Editing a nanobody against Escherichia coli single-stranded DNA-binding protein

The target was the SSB domain of Escherichia coli single-stranded DNA-binding protein: VNKVILVGNLGQDPEVRYMPNGGAVANITLATSESWRDKATGEMKEQTEWHRVVLFGKLAEVASEYLRKGSQVYIEGQLRTRKWTDQSGQDRYTTEVVVNVGGTMQ

The starting binder was this nanobody, numbered sequentially rather than by an antibody scheme: EVQLVESGGGVVQPGGSLRLSCAASGFTFRLALLYWYRQAAGIERELIASIDLDGDTKYVDSVKGRFTISRDNSENTMYLQMNSLRAEDTGLYYCAALFLHRDSGIYRIEKYWGQGTLVTVSS

Predicted complex (target, then binder):
């Protein structure tokens, strides 16, 4: 099973781009935070994690119309790691949460 | 409240046809991505067809040319026309919708499911 649920806040407005076939892609940066009490000190601790979320097609367009920096969202998606080559020629790997809108159907 | 209700399932002979319906309420139907899934006994639920907001359709190879997904935004209803049915098409058929909506100050992007309608193809 590959399922991710995130509840968090946007760090910036969605960034929308278009693929060569005309399909929209929205990139969302989402912050999630966890808090706990440090048993040694009694202090409350907090850790923030940043997640890359990708939406496609008309869902991407709708989301970019309504979501803004600071918007709180609940998102269900799946993890996907993509490989890319940076400007220096080195391979890089980026893990994203992708909201699946039909998988690999034809 | 979000609701998806399938209907139209039944028993049919090989080569026959059925038309499934998915009546939707509780959300803005025209802004949802819509799906049909099926589940045969002992197998995980599989996506078989999808239709986006613009009406663009996609199918898995096993149903392509035999099944047609469509949507009627004025009736908040999605359909699956199933032709040339085969024994391996037997299973529970689920509709699903994926959309953005706001609930209690939180925007949600999640998939909602119907309860399923049974299709049995047997002679």
């Amino acid at each position: 099973v590959n399922k991710v649920i995130l509840v968090g806040n946007l760090g910036q407005d969605p960034e929308v781009r278009y693929m060569p076939n005309g399909g929209a892609v929205a990139n969302i940066t989402l912050a999630t935070s966890e808090s706990w009490r440090d048993k040694a000190t009694g202090e409350m601790k907090e850790q923030t994690e940043w997640h890359r979320v990708v939406l496609f097609g008309k869902l991407a367009e709708v989301a970019s119309e309504y979501l803004r920096k600071g918007s709180q969202v609940y998102i269900e998606g799946q993890l996907r790691t993509r490989k890319w080559t940076d400007q220096s020629g080195q391979d890089r790997y980026t893990t994203e949460v992708v909201v699946n809108v039909g998988g690999t159907m034809q | 409240e979000v609701q998806l209700v399938e209907s139209g399932g039944g028993v049919v002979q090989p080569g026959g046809s059925l038309r499934l319906s998915c009546a939707a309420s509780g959300f803005t139907f025209r802004l949802a991505l819509l799906y049909w899934y099926r589940q045969a006994a002992g197998i995980e639920r599989e996506l078989i067809a999808s239709i986006d907001l613009d009406g663009d359709t996609k199918y898995v190879d096993s149903v392509k040319g035999r099944f047609t997904i469509s949507r009627d935004n004025s009736e908040n209803t999605m359909y699956l026309q199933m032709n040339s049915l085969r024994a391996e098409d037997t299973g529970l058929y689920y509709c699903a919708a994926l959309f953005l909506h706001r609930d209690s100050g939180i925007y949600r992007i999640e998939k909602y499911w119907g309860q399923g309608t049974l299709v049995t193809v047997s002679s």

All structures and outcomes here came from computed predictions, not from measurements.

1. The first edit, G105S, replaced a glycine in the binder's CDR3 loop that only grazed target Q72. Predicted binding was essentially unchanged, so the starting design remained the incumbent, the best design so far and the basis for the next edit. Serine made the same marginal contact.

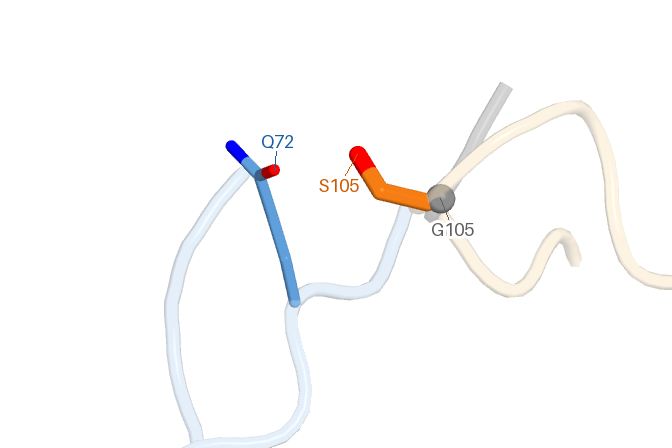
G105S beside target Q72, with the old residue in gray, the new one in orange and the target in blue. The close-ups each come from a single predicted structure, whose polar contacts are dashed; the text follows the consensus of the predictions, so the two can differ.

2. I106P replaced a CDR3 isoleucine that rested on target strand residues Q72 and V73. The predicted effect was neutral, and the edit was dropped. Proline kept both contacts, suggesting that the loop could accommodate its rigid ring.

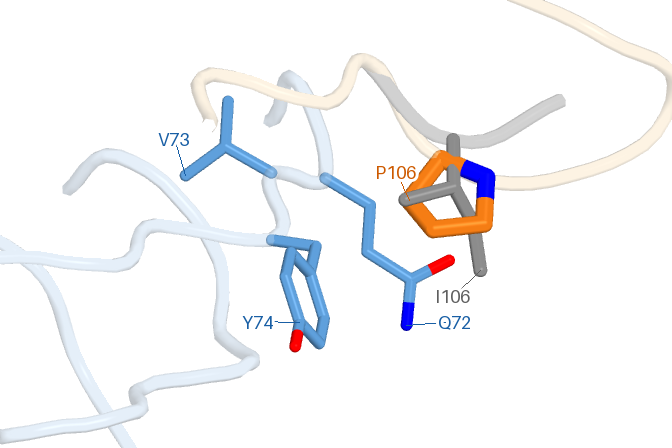
I106P with target Q72, V73 and Y74.

3. I106T put a polar side chain in place of the same isoleucine, against target Q72 and V73. The modelled interaction held steady, and the incumbent stayed. Threonine kept those contacts, reached target Y74 and hydrogen-bonded to Q72. The new bond may only have repaid the cost of taking polar groups out of water.

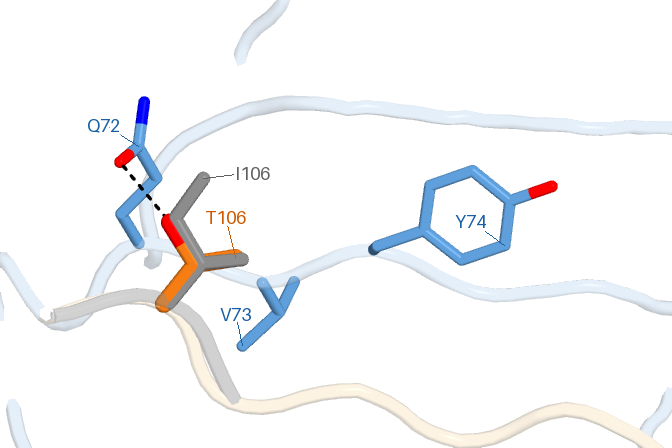
I106T with target Q72, V73 and Y74.

4. Y107F removed the hydroxyl from a CDR3 tyrosine that touched target Y66, L67 and S71 and paired its backbone with those of Q72 and Y74. Expected affinity was about the same, so tyrosine was retained. Phenylalanine lost the Y66 contact but preserved the rest, implying that the hydroxyl was dispensable.

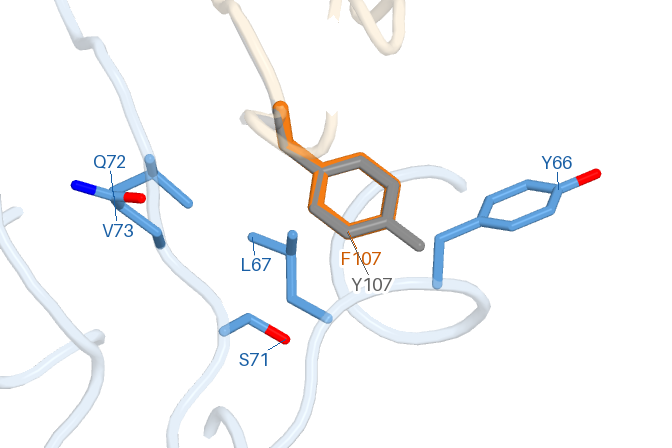
Y107F with target Y66, L67, S71, Q72 and V73.

5. G105H placed a ring at the glycine that skimmed target Q72. Predicted binding did not shift appreciably, and the incumbent stood. Like serine, histidine hardly reached the target, which probably explained the tolerance.

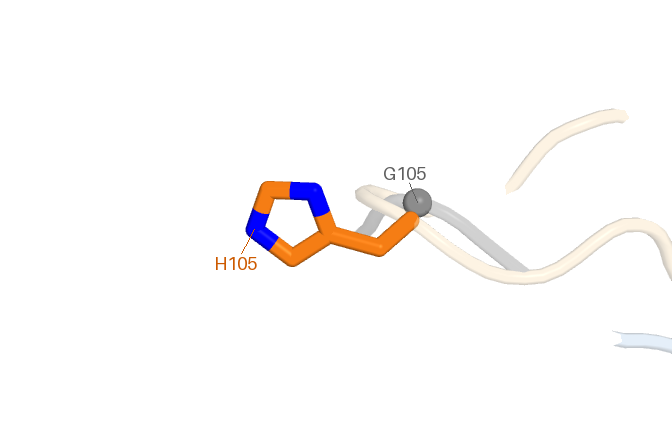
G105H, with no target residue near enough to be drawn.

6. E110K reversed the charge of a CDR3 glutamate that lay against target Y74 and the likewise negative E76. The edit was predicted to boost binding and gave a new incumbent. Lysine formed a salt bridge with E76. Turning repulsion into attraction likely outweighed the loss of some packing elsewhere.

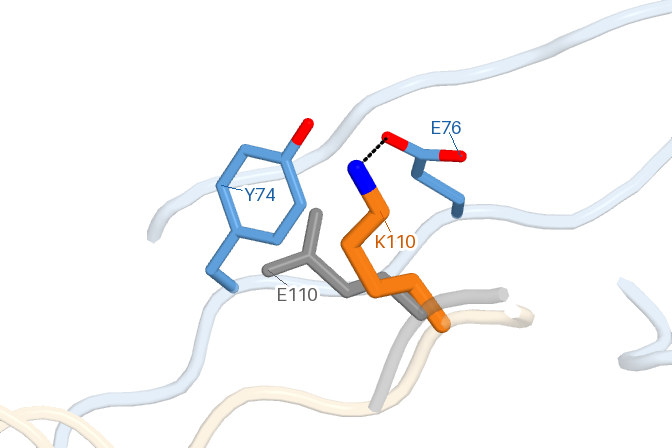
E110K with target Y74 and E76.

7. R108G removed a CDR3 side chain that leaned on target Y74. The modelled interaction got weaker, and the edit was discarded. Glycine scarcely reached the ring, and its flexibility may also have loosened the binder segment paired with the target strand.

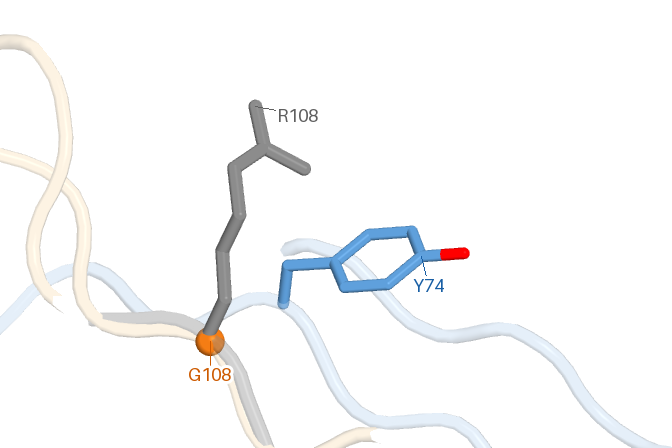
R108G with target Y74.

8. S50L/K110Y changed a CDR2 serine touching target M105 and the lysine bridged to target E76. The predicted effect was negative, leaving the incumbent in place. Leucine still touched M105, while tyrosine lay against target Y74 and E76 without a salt bridge. The lost charge pair was a plausible cause, although neither edit was tested alone.

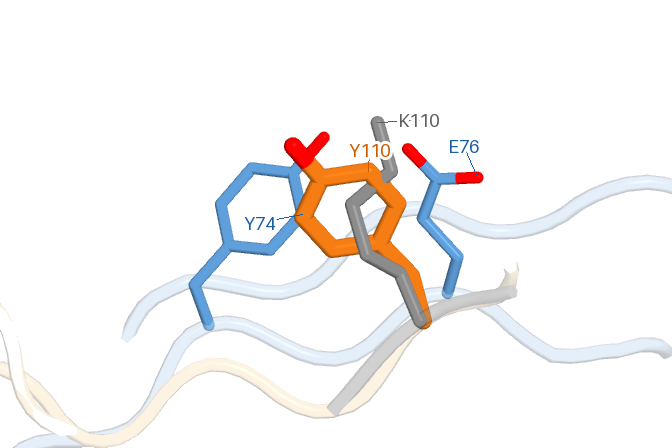
K110Y with target Y74 and E76.

9. K110S shortened and neutralized the lysine paired with target E76. This variant was predicted to bind far more weakly and was set aside. Serine made no stable target contact, apparently lacking both the reach and the charge that suited this site.

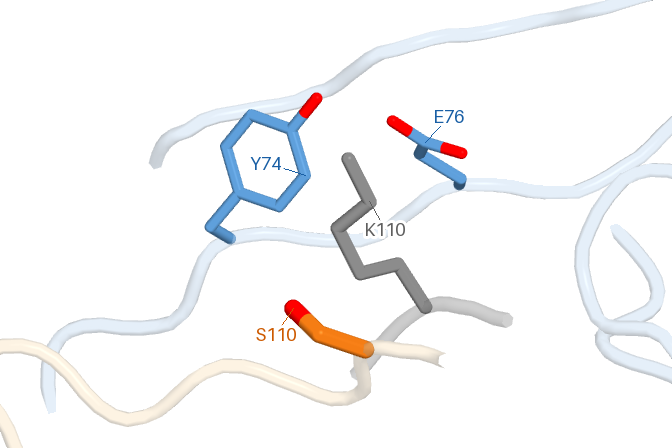
K110S with target Y74 and E76.

10. G55S/R108V altered a CDR2 glycine with no consistent target contact and the arginine on target Y74. The pair was expected to enhance affinity, and both edits joined E110K in the incumbent. Serine formed no lasting contact, valine stayed against Y74, and binder Y35 gained packing with target N100. Valine's branched side chain favors strand conformations and may have steadied the segment, but the round did not separate the two contributions.

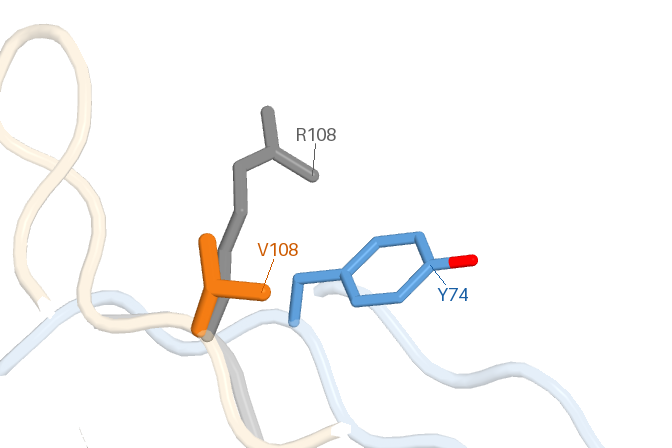
R108V with target Y74.

11. Y35F/D54A changed a CDR1 tyrosine hydrogen-bonded to target N100 and a CDR2 aspartate salt-bridged to target K58. Predicted binding stayed level, and neither edit was kept. Phenylalanine had no stable target contact, and alanine only brushed target K58. The lost polar interactions may have offered little net benefit over contact with water.

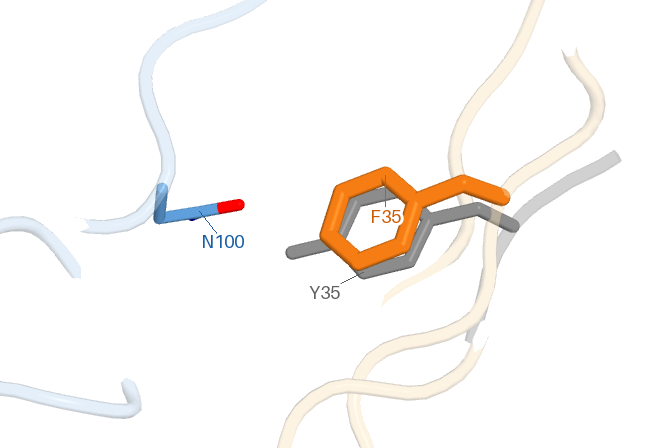
Y35F with target N100.

12. K110S was tried again, now alongside binder S55 and V108, where the lysine still paired with target E76. It was predicted to diminish binding sharply, so lysine stayed. This time serine hydrogen-bonded to E76, but a neutral hydrogen bond seemed a poor substitute for the salt bridge and the packing of a long side chain.

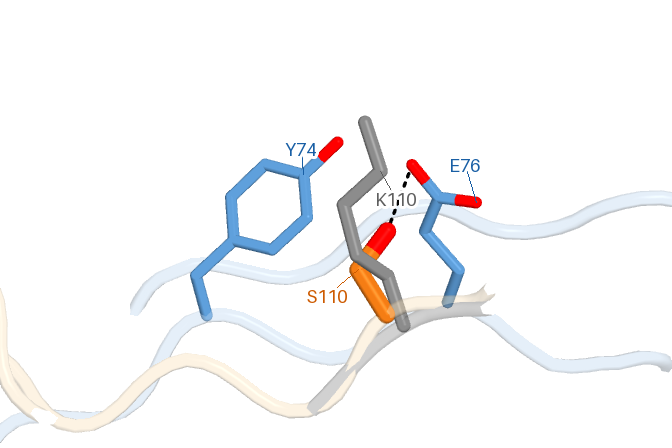
K110S beside target Y74 and E76.

13. L33V/D54F shortened a CDR1 leucine resting on target helix residue L59 and replaced the aspartate paired with target K58. The combination was expected to reduce affinity greatly and was rejected. The variant could not be placed reliably on the target, so no contacts were available to explain the result or assign it to either edit.

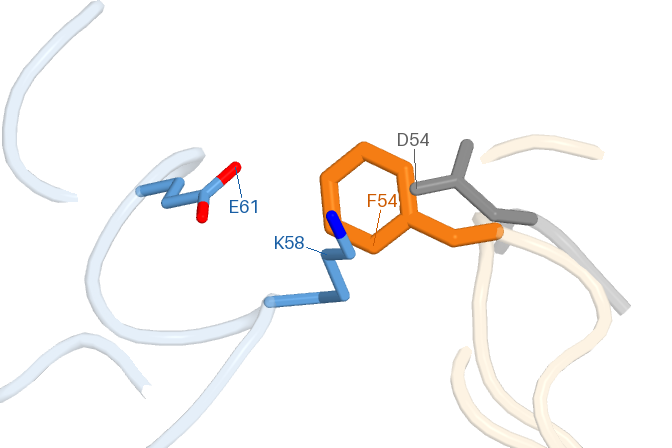
D54F with target K58 and E61, the variant overlaid on the earlier design's pose.

14. I106N/Y107M replaced the isoleucine on target Q72 and V73 and the tyrosine on target L67 and S71. The modelled interaction became much weaker, and the incumbent stood. Asparagine touched only Q72, while methionine met L67 and V73 and kept the backbone pairing. Loss of the aromatic ring or poorer packing at binder position 106 could have been responsible, separately or together.

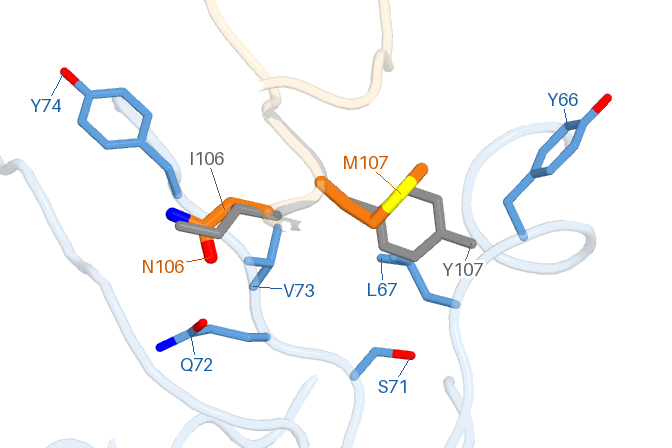
I106N/Y107M with target Y66, L67, S71, Q72, V73 and Y74.

15. Y107W enlarged the aromatic residue lying on target L67 and S71. The predicted effect was negligible, and tyrosine stayed. Tryptophan contacted target Y66, L67 and V73 with the backbone pairing intact. Together with round 4, this suggested that different aromatic rings served about equally well.

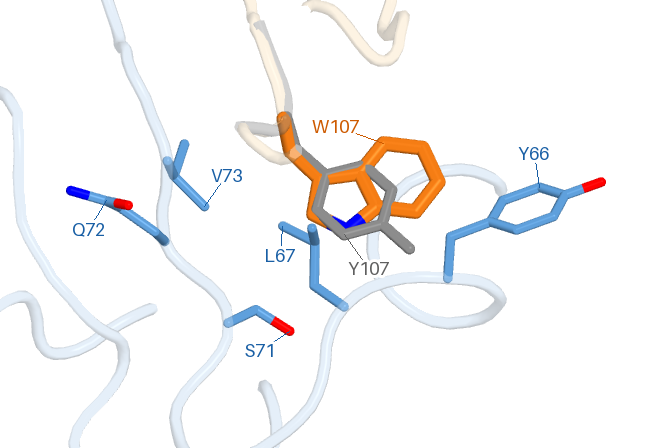
Y107W with target Y66, L67, S71, Q72 and V73.

16. L33Y introduced an aromatic side chain where leucine touched only target L59. The variant was predicted to bind far more tightly and became the incumbent. Tyrosine packed against target K58, L59 and V101 and hydrogen-bonded to the backbone of that lysine. Binder Y35 also moved from target N100 to V101 and G103, hydrogen-bonding to the V101 backbone. The larger residue probably filled the space between the target's helix and loop while adding a polar anchor.

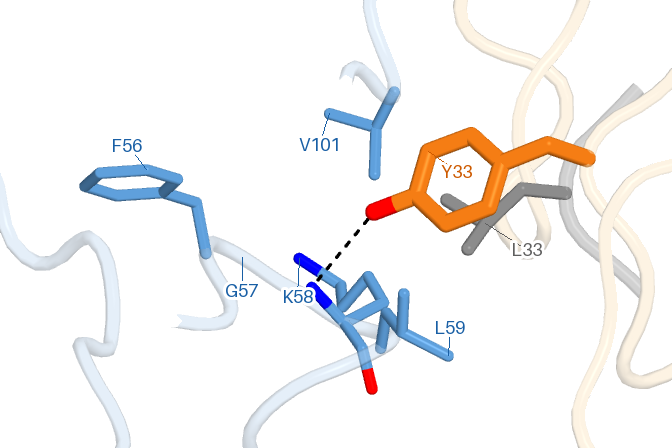
L33Y with target F56, G57, K58, L59 and V101.

17. Y35L/K110H changed the tyrosine now engaging target V101 and G103, and the lysine that touched target Y74 and bridged to E76. The predicted effect was strongly negative, and both edits were dropped. Leucine touched V101 without the backbone hydrogen bond, and histidine, usually uncharged, exchanged the salt bridge for a hydrogen bond. Binder Y37 also lost its hold on target G103 and M105. The missing charge fitted earlier rounds, although Y35L may have contributed too.

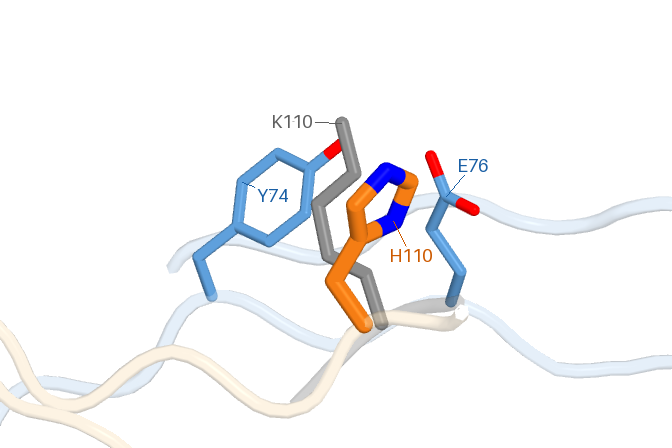
K110H with target Y74 and E76.

The best design came from round 16, carried L33Y/G55S/R108V/E110K and was predicted to bind far more tightly than the start. Its interface was modelled with confidence, and its sequence was: EVQLVESGGGVVQPGGSLRLSCAASGFTFRLAYLYWYRQAAGIERELIASIDLDSDTKYVDSVKGRFTISRDNSENTMYLQMNSLRAEDTGLYYCAALFLHRDSGIYVIKKYWGQGTLVTVSS

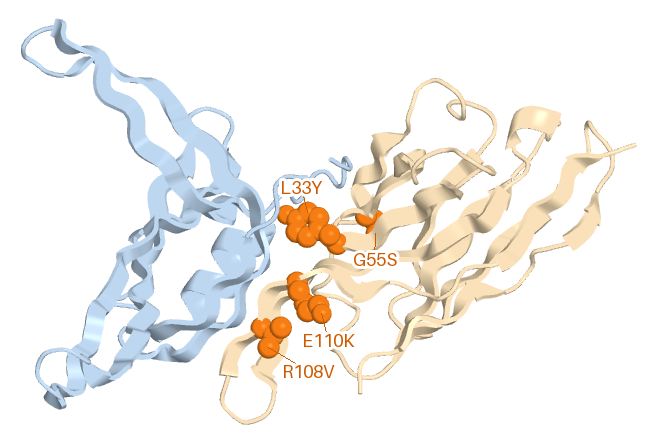
The final complex, with the target in pale blue, the binder in pale orange and the side chains that differ from the start as orange spheres.

Against this target, the predictions favored a CDR3 whose backbone, at positions 107 and 109, paired with target strand residues Q72, Y74 and E76. Along that segment they favored an aromatic ring at 107, a side chain such as valine at 108 to cover target Y74, and a long, positive residue at 110 facing target E76. Binder L100 and I109 supplied hydrophobic contacts with the target helix but were never varied. Outside CDR3, the clearest preference was for tyrosine at binder position 33, spanning target K58, L59 and V101, while binder Y35 and Y37 hydrogen-bonded to the backbone of the adjacent target loop.

Binder positions 105 and 106 tolerated the single edits tried, with no predicted gain. The predictions argued against an acidic or neutral residue at 110 and against glycine at 108. They also disfavored L33V/D54F and I106N/Y107M, although these were assessed only as pairs.